Substitutions in a nanobody directed at an Actinoplanes PadR family transcriptional regulator

Target, the PadR family regulator: MLCVDTTQLLKGVLDLAVLAALRDEDGYGYDILRRLRAAGLQDVGDASVYGTLRRLFTGGFLNTYVVPSDEGPHRKYYALNAAGRAELDRNGKTWREFASTMNDLLGDRGIV

Starting binder, a nanobody (VHH): EVQLVESGGGLVQAGESLRLSCAASGSISGADSVGWYRQPPGKQREGVAAIFVDGDTWYAESVKGRFAISKANAKNTVYLQMNSLRPEDTAVYYCKVDRRGISYWGQGTQVTVSS

A model of the two together, with the target as the first chain:
């Protein structure tokens, strides 16, 4: 049985994961990190999430806005724009095809 | 836990400049935001400036064009350059770091601007 480090798998799909974490609700960096970890991506680090957010924002997939707070910090929120939603859909389809291919290769035989 | 220590406050005349520093006991490079707040005498605390993890900044309208926030991640230090100071800038200035949903405050440094 081969054991693949989840961190290496995540490097291939982190853009898609961050887009998915923003699908239904805007979030600031820590919100997104929490959503990814709650979904089971326990090895995701702060730097990876923030680097991905920067890449997606620079690429034109996200809008941002600042929410002031009387008691807490001012926070910068990220939201999918139309291009980001289209990218989520496109990459989601690509992922499903890749995942299907990998599942077919792995089969149900396990160890023989 | 992050401890914050502000420095650089003092008494200055209107039109002069001050530079505030906030030294952090831990890394600030991963913080969602680092910012400055101030509390004028007898008034509610208000946000002054913030710098976010991606390098973008925010300023209160009353200080735009006069104040500049920056950080030096290697030194775990955030700065506030305050130019063209006015008497209404008189306040205790606080550094704040937001990391992983937790806010850390400094003790504050007094800035007094006389006319």
């Amino acid at each position: 049985m081969l054991c693949v480090d989840t961190t290496q798998l995540l490097k291939g799909v982190l853009d898609l994961a961050v887009l998915a974490a923003l699908r239904d609700e805007d979030g600031y960096g820590y919100d997104i990190l929490r959503r990814l970890r709650a979904a089971g991506l326990q090895d995701v680090g702060d730097a990876s999430v923030y680097g991905t957010l920067r890449r997606l924002f620079t690429g034109g997939f996200l809008n941002t806005y600042v929410v002031p707070s009387d008691e807490g910090p001012h926070r910068k929120y990220y939201a999918l724009n139309a291009a980001g939603r289209a990218e989520l859909d496109r990459n989601g389809k690509t992922w499903r095809e890749f995942a299907s291919t990998m599942n077919d290769l792995l089969g149900d035989r396990g160890i023989v | 836990e992050v401890q914050l220590v502000e420095s650089g406050g003092g008494l200055v005349q209107a039109g002069e400049s001050l530079r505030l520093s906030c030294a952090a006991s831990g890394s600030i490079s991963g913080a969602d935001s680092v910012g400055w707040y101030r509390q004028p005498p007898g008034k509610q605390r208000e946000g002054v400036a913030a710098i976010f993890v991606d390098g973008d900044t925010w300023y209160a309208e009353s200080v735009k064009g006069r104040f500049a926030i920056s950080k030096a991640n290697a030194k775990n230090t955030v700065y506030l350059q305050m130019n063209s100071l006015r008497p209404e800038d008189t306040a205790v200035y606080y550094c704040k770091v937001d990391r992983r949903g937790i806010s850390y405050w400094g003790q504050g440094t007094q800035v007094t601007v006389s006319s």

The site on the target comprised helical residues, including Y30, D46, Y50 and R54, strand residues, including V66, H74, R75, K76 and Y78, and the loop residues Y28, E71 and P73. Numbering runs sequentially along each chain and follows no antibody scheme. All structures and effects reported here were computed by structure prediction rather than measured. Every substitution was made in the binder, and each variant was compared with the parent sequence, meaning the best design up to that point.

In D54E+G101Y, one substitution replaced CDR2 residue D54, which formed a salt bridge with target K76, and the other replaced CDR3 residue G101, which grazed target Y28, Y30 and R75. The predicted bond with the target was far weaker than in the parent sequence. The variant could not be placed reliably, so contacts offered no explanation, and the two effects could not be separated.

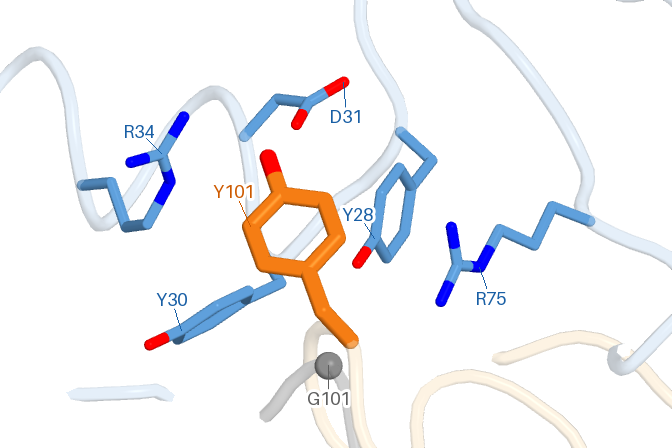
G101Y is shown near target Y28, Y30 and R75 with the variant laid onto the parent pose, the old residue in gray, the new one in orange and target residues in blue. These views use one predicted model apiece and draw its polar contacts as dashes; some don't hold up in repeat predictions, and the text doesn't count them.

D54L exchanged the aspartate paired with target K76 for a hydrophobic side chain of similar size. This form was predicted to grip the target more tightly and became the parent sequence. L54 lay against target R54 and Y78 and made a backbone hydrogen bond to R54. Elsewhere, the binder's G30 backbone gained a hydrogen bond to target Y50, and binder R100 no longer sat close to the like charge of target R37. Leucine probably suited the aromatic ring and arginine stem beside it, while binder D56 still balanced the lysine's charge.

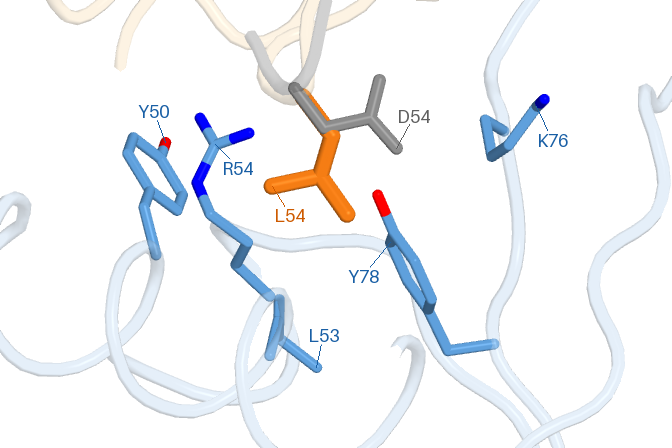
D54L is shown with target Y50, L53, R54, K76 and Y78.

D32S shortened and neutralized a CDR1 residue that rested on target Y28 and hydrogen-bonded to target Y50 and the Y30 backbone. The modelled complex was likely much looser than the parent's. No dependable pose emerged, but serine may have lacked the reach or charge needed here.

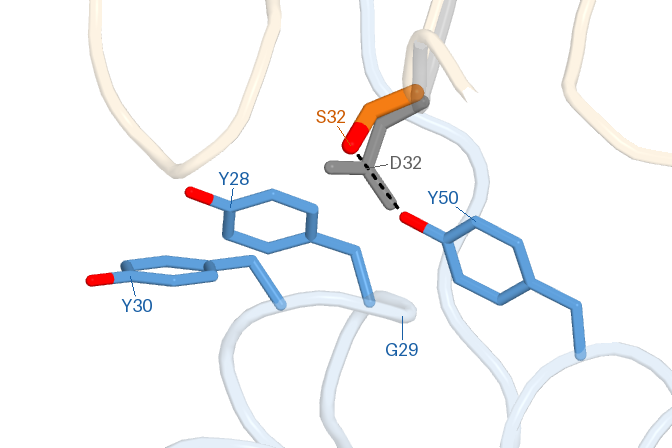
D32S is shown with target Y28, G29, Y30 and Y50.

D98L removed the CDR3 carboxylate that formed a salt bridge with target R75. Predicted affinity sank far below that of the parent sequence. Leucine lay against target P73 and R75, but nonpolar contact was apparently a poor replacement for a polar partner to the arginine.

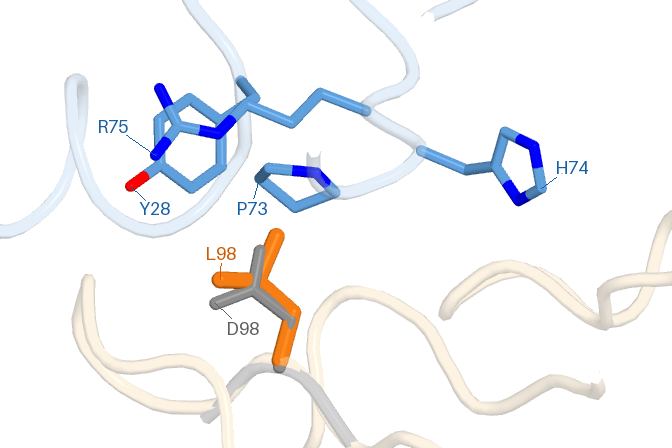
D98L is shown with target Y28, P73, H74 and R75.

G101Y alone put an aromatic ring where glycine had only brushed target Y28, Y30 and R75. The direction of predicted binding was steeply downward, and the binder's placement was uncertain. The tyrosine was thus sufficient for a large loss, perhaps because the position lacked room or required the backbone freedom of glycine.

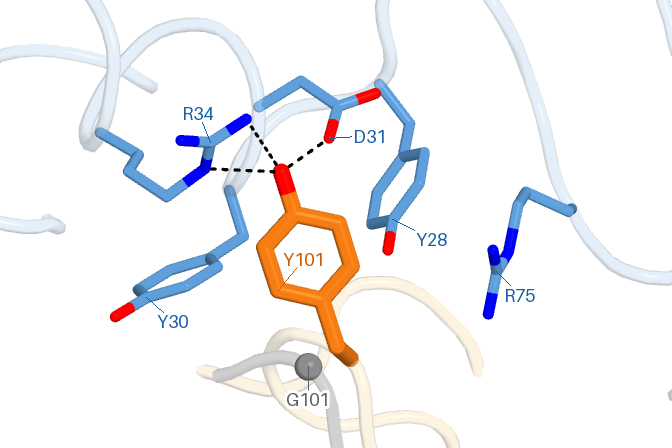
G101Y is shown with target Y28, Y30, D31, R34 and R75.

D32L+L54I removed the carboxylate bonded to target Y30 and Y50 and moved the branch point of the side chain lying on target R54 and Y78. In this variant, computed binding was far weaker than in the parent sequence, with no trustworthy pose. The D32S result made the missing carboxylate a plausible cause, although the effect of isoleucine remained unknown.

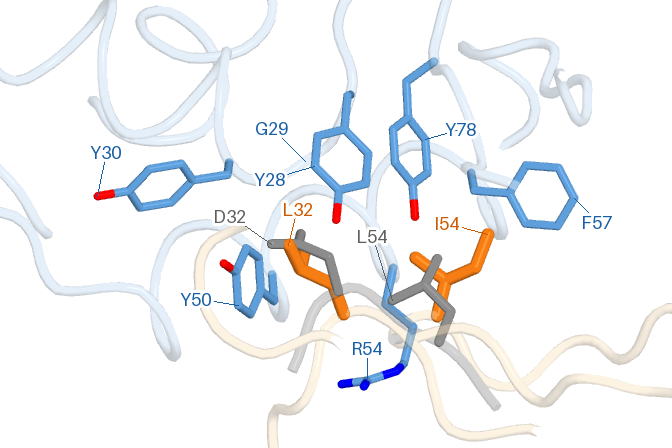
D32L+L54I is shown with target Y28, Y30, Y50, R54, F57 and Y78.

G30P constrained a CDR1 position whose backbone hydrogen-bonded to target Y50. This form was expected to hold the target about as tightly as the parent sequence, which was retained. Proline rested against target D46 and Y50, so either that contact offset the lost hydrogen bond or the bond had contributed little.

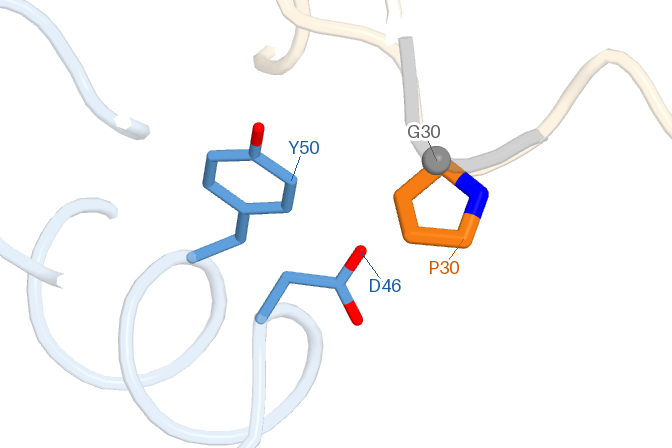
G30P is shown with target D46 and Y50.

D56Y replaced the CDR2 aspartate that lay against target K76 and formed a salt bridge with it. The resulting complex was predicted to be far looser, and its geometry was unresolved. With D54 already gone, the substitution probably deprived the lysine of its remaining acidic partner.

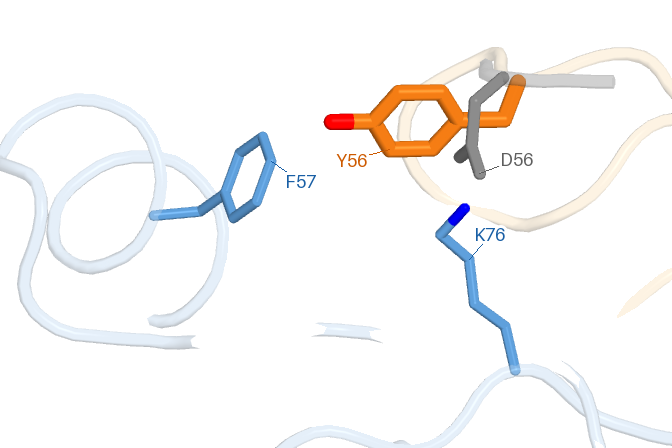
D56Y is shown with target F57 and K76.

G30A+L54E altered the glycine bonded to target Y50 and the leucine lying on target R54 and Y78. Computed affinity fell below that of the parent sequence. A30 scarcely reached target D46 and Y50, while E54 kept contact with target R54 and Y78, lost the backbone hydrogen bond and formed a salt bridge with target K76. Since position 30 had tolerated proline, a charge on the largely nonpolar patch was the likelier cause, though it was not isolated.

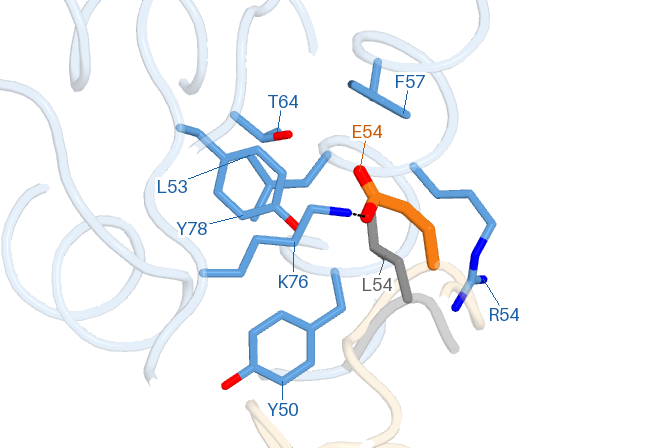
L54E is shown with target Y50, R54, F57, K76 and Y78.

G30D+D56K added an acid at the glycine bonded to target Y50 and reversed the charge paired with target K76. Predicted binding moved sharply downward. No reliable structure was obtained, but repulsion between the two lysines would fit the need for an acid suggested by D56Y. A contribution from G30D could not be excluded.

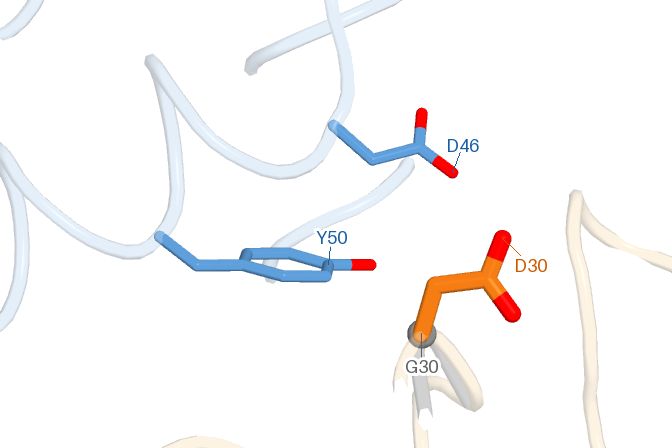
G30D is shown near target D46 and Y50, with the variant laid onto the parent pose.

F52W+R99Y enlarged the CDR2 ring lying on target V66, R75 and K76 and replaced a CDR3 arginine that hardly contacted target D46. The modelled bond with the target was stronger, and both substitutions entered the parent sequence. W52 contacted target V66, P73 and K76 and hydrogen-bonded to the target H74 backbone, whereas Y99 remained peripheral. Binder D32 and W105 also gained contact with target G29 and E71, respectively. The indole, with a broader face and a hydrogen bond donor that phenylalanine lacks, offered one explanation, but neither substitution was tested alone.

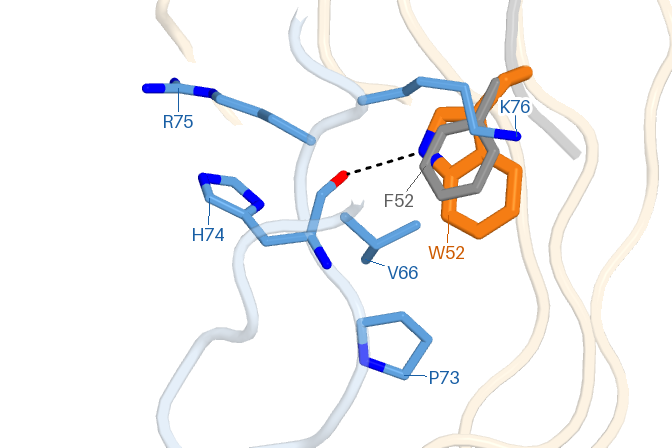
F52W is shown with target V66, P73, H74, R75 and K76.

D32V+G101W replaced the aspartate now bonded to target Y50 and the G29 and Y30 backbone, along with the glycine whose backbone now bonded to target R75. This form was predicted to grip far less tightly and had no well-defined pose. Either change might have sufficed, given the earlier D32S and G101Y results.

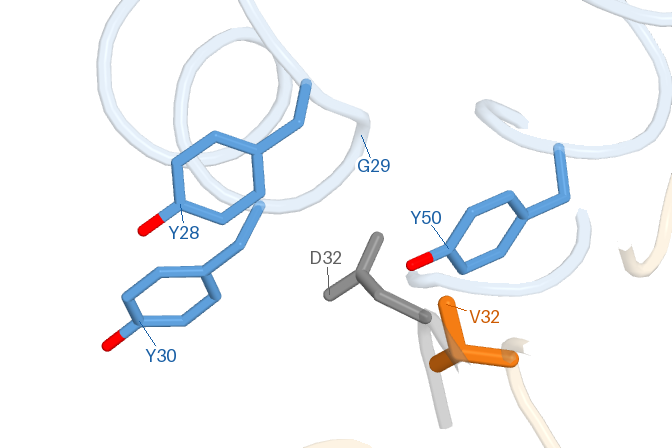
D32V is shown with target Y28, G29, Y30 and Y50.

D98H put an imidazole in place of the carboxylate paired with target R75. The computed complex was likely much looser than the parent's. Its contacts could not be assigned, but a mostly neutral histidine would presumably complement arginine less well.

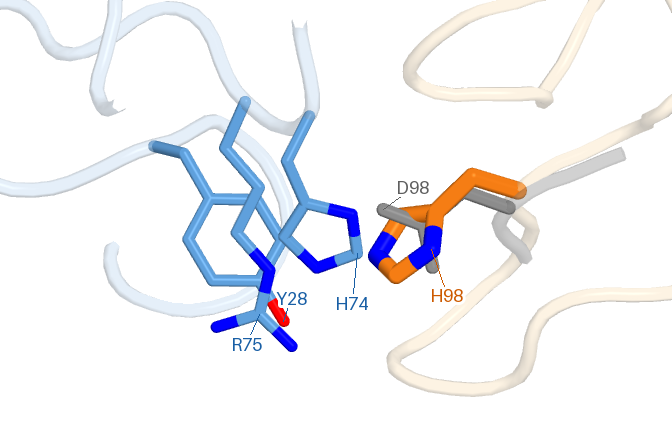
D98H is shown with target Y28, H74 and R75.

G30T+D32E changed the glycine bonded to target Y50 and lengthened the acid that engaged target Y28, G29, Y30 and Y50. Predicted affinity stayed roughly level, and the parent sequence was kept. T30 touched target D46 and A47, while E32 retained only the contact with target Y28. Several other contacts disappeared, including the salt bridge from binder D98 to target R75, so the contacts did not readily explain the result. Keeping a negative charge at position 32 may have mattered more than its exact hydrogen bonds.

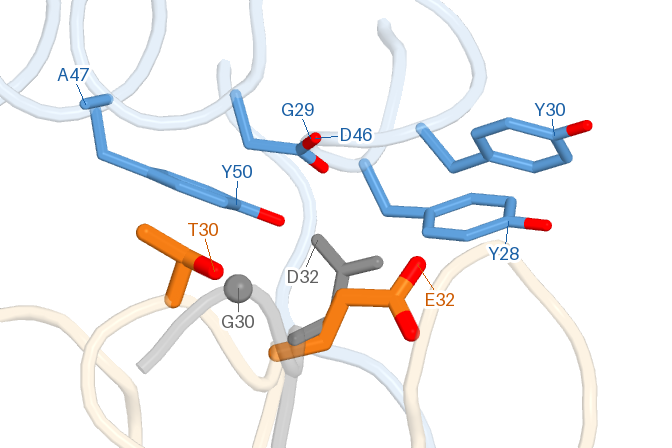
G30T+D32E is shown with target Y28, G29, Y30, D46, A47 and Y50.

V53G removed a CDR2 side chain that rested on target Y50. The direction of predicted binding was upward, and this variant became the parent sequence. Glycine itself made little contact, but binder L54 now reached target Y50, and binder W52 lay against target H74 and R75. Binder G30, D32 and W52 each lost a hydrogen bond. Less bulk or greater backbone freedom probably let the two flanking side chains settle more closely.

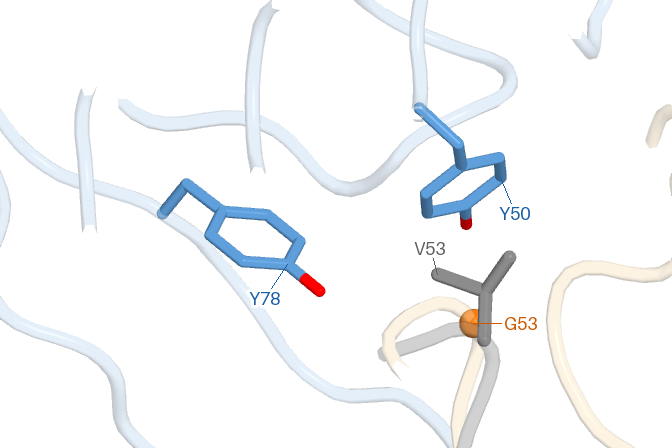
V53G is shown with target Y50 and Y78.

D98Y replaced the acidic partner of target R75 with a phenol. In this variant, modelled binding was weaker than in the parent sequence. Y98 contacted target Y28, H74 and R75 and hydrogen-bonded to that arginine, while binder G101 lost its own bond to it. These new contacts may explain why the loss was milder than with leucine or histidine, although the parent sequences differed.

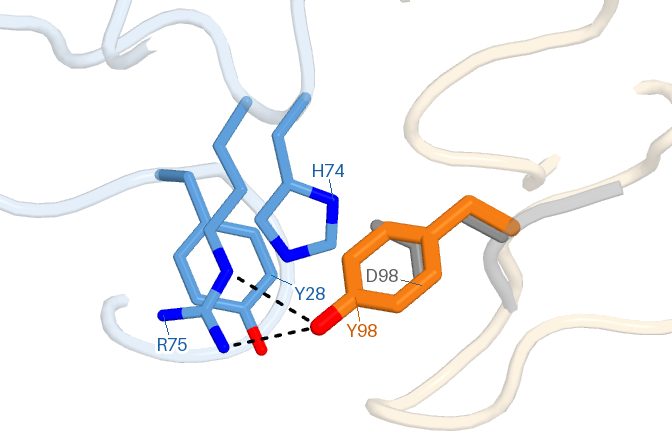
D98Y is shown with target Y28, H74 and R75.

D32W+G101Q enlarged both the aspartate bonded to target Y30 and Y50 and the glycine bonded to target R75. This form was expected to grip the target much less tightly and could not be positioned with confidence. Crowding or loss of charge was plausible, in line with earlier variants at these positions.

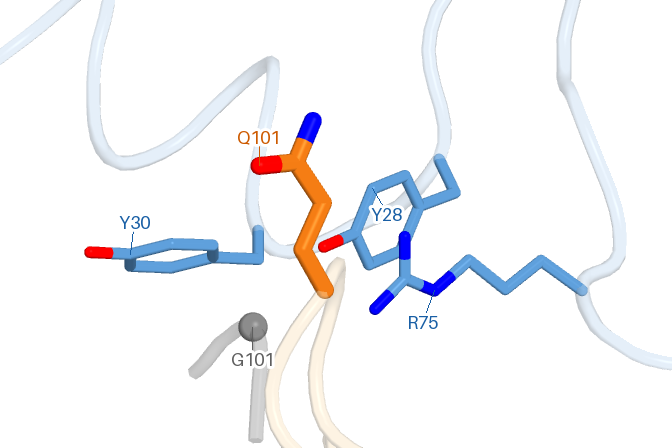
G101Q is shown near target Y28, Y30 and R75, with the variant laid onto the parent pose.

The best design overall carried F52W+V53G+D54L+R99Y. It was predicted to bind far better than the starting nanobody, and its interface was modelled with confidence.

Final binder: EVQLVESGGGLVQAGESLRLSCAASGSISGADSVGWYRQPPGKQREGVAAIWGLGDTWYAESVKGRFAISKANAKNTVYLQMNSLRPEDTAVYYCKVDYRGISYWGQGTQVTVSS

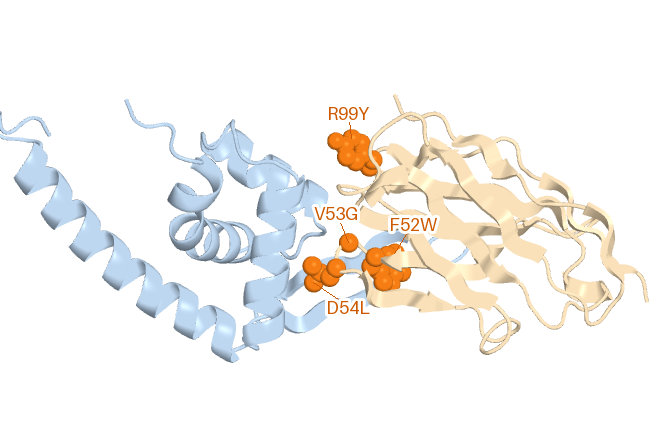
The whole final complex is shown with the target in pale blue, the binder in pale orange and the side chains that differ from the start as orange spheres.

Taken together, the predictions favored a hydrophobic CDR2 surface supported by acidic anchors. Binder W52 covered target V66 and P73 through K76, and binder L54 lay among target Y50, L53, R54, F57 and Y78, with glycine preferred to valine between them. Acids were favored at binder position 32, beside target Y30 and Y50, at 56, opposite target K76, and at 98, opposite target R75. In the final model, binder Y99 and R100 also engaged target D46, and framework residues Y37, R45 and G47 met target E71, although their individual contributions were untested. Binder position 30 tolerated some variation, whereas 101 was best left as glycine. The predictions argued against removing the three acids, adding bulk at 101 or returning an acid to 54, even where it offered a salt bridge.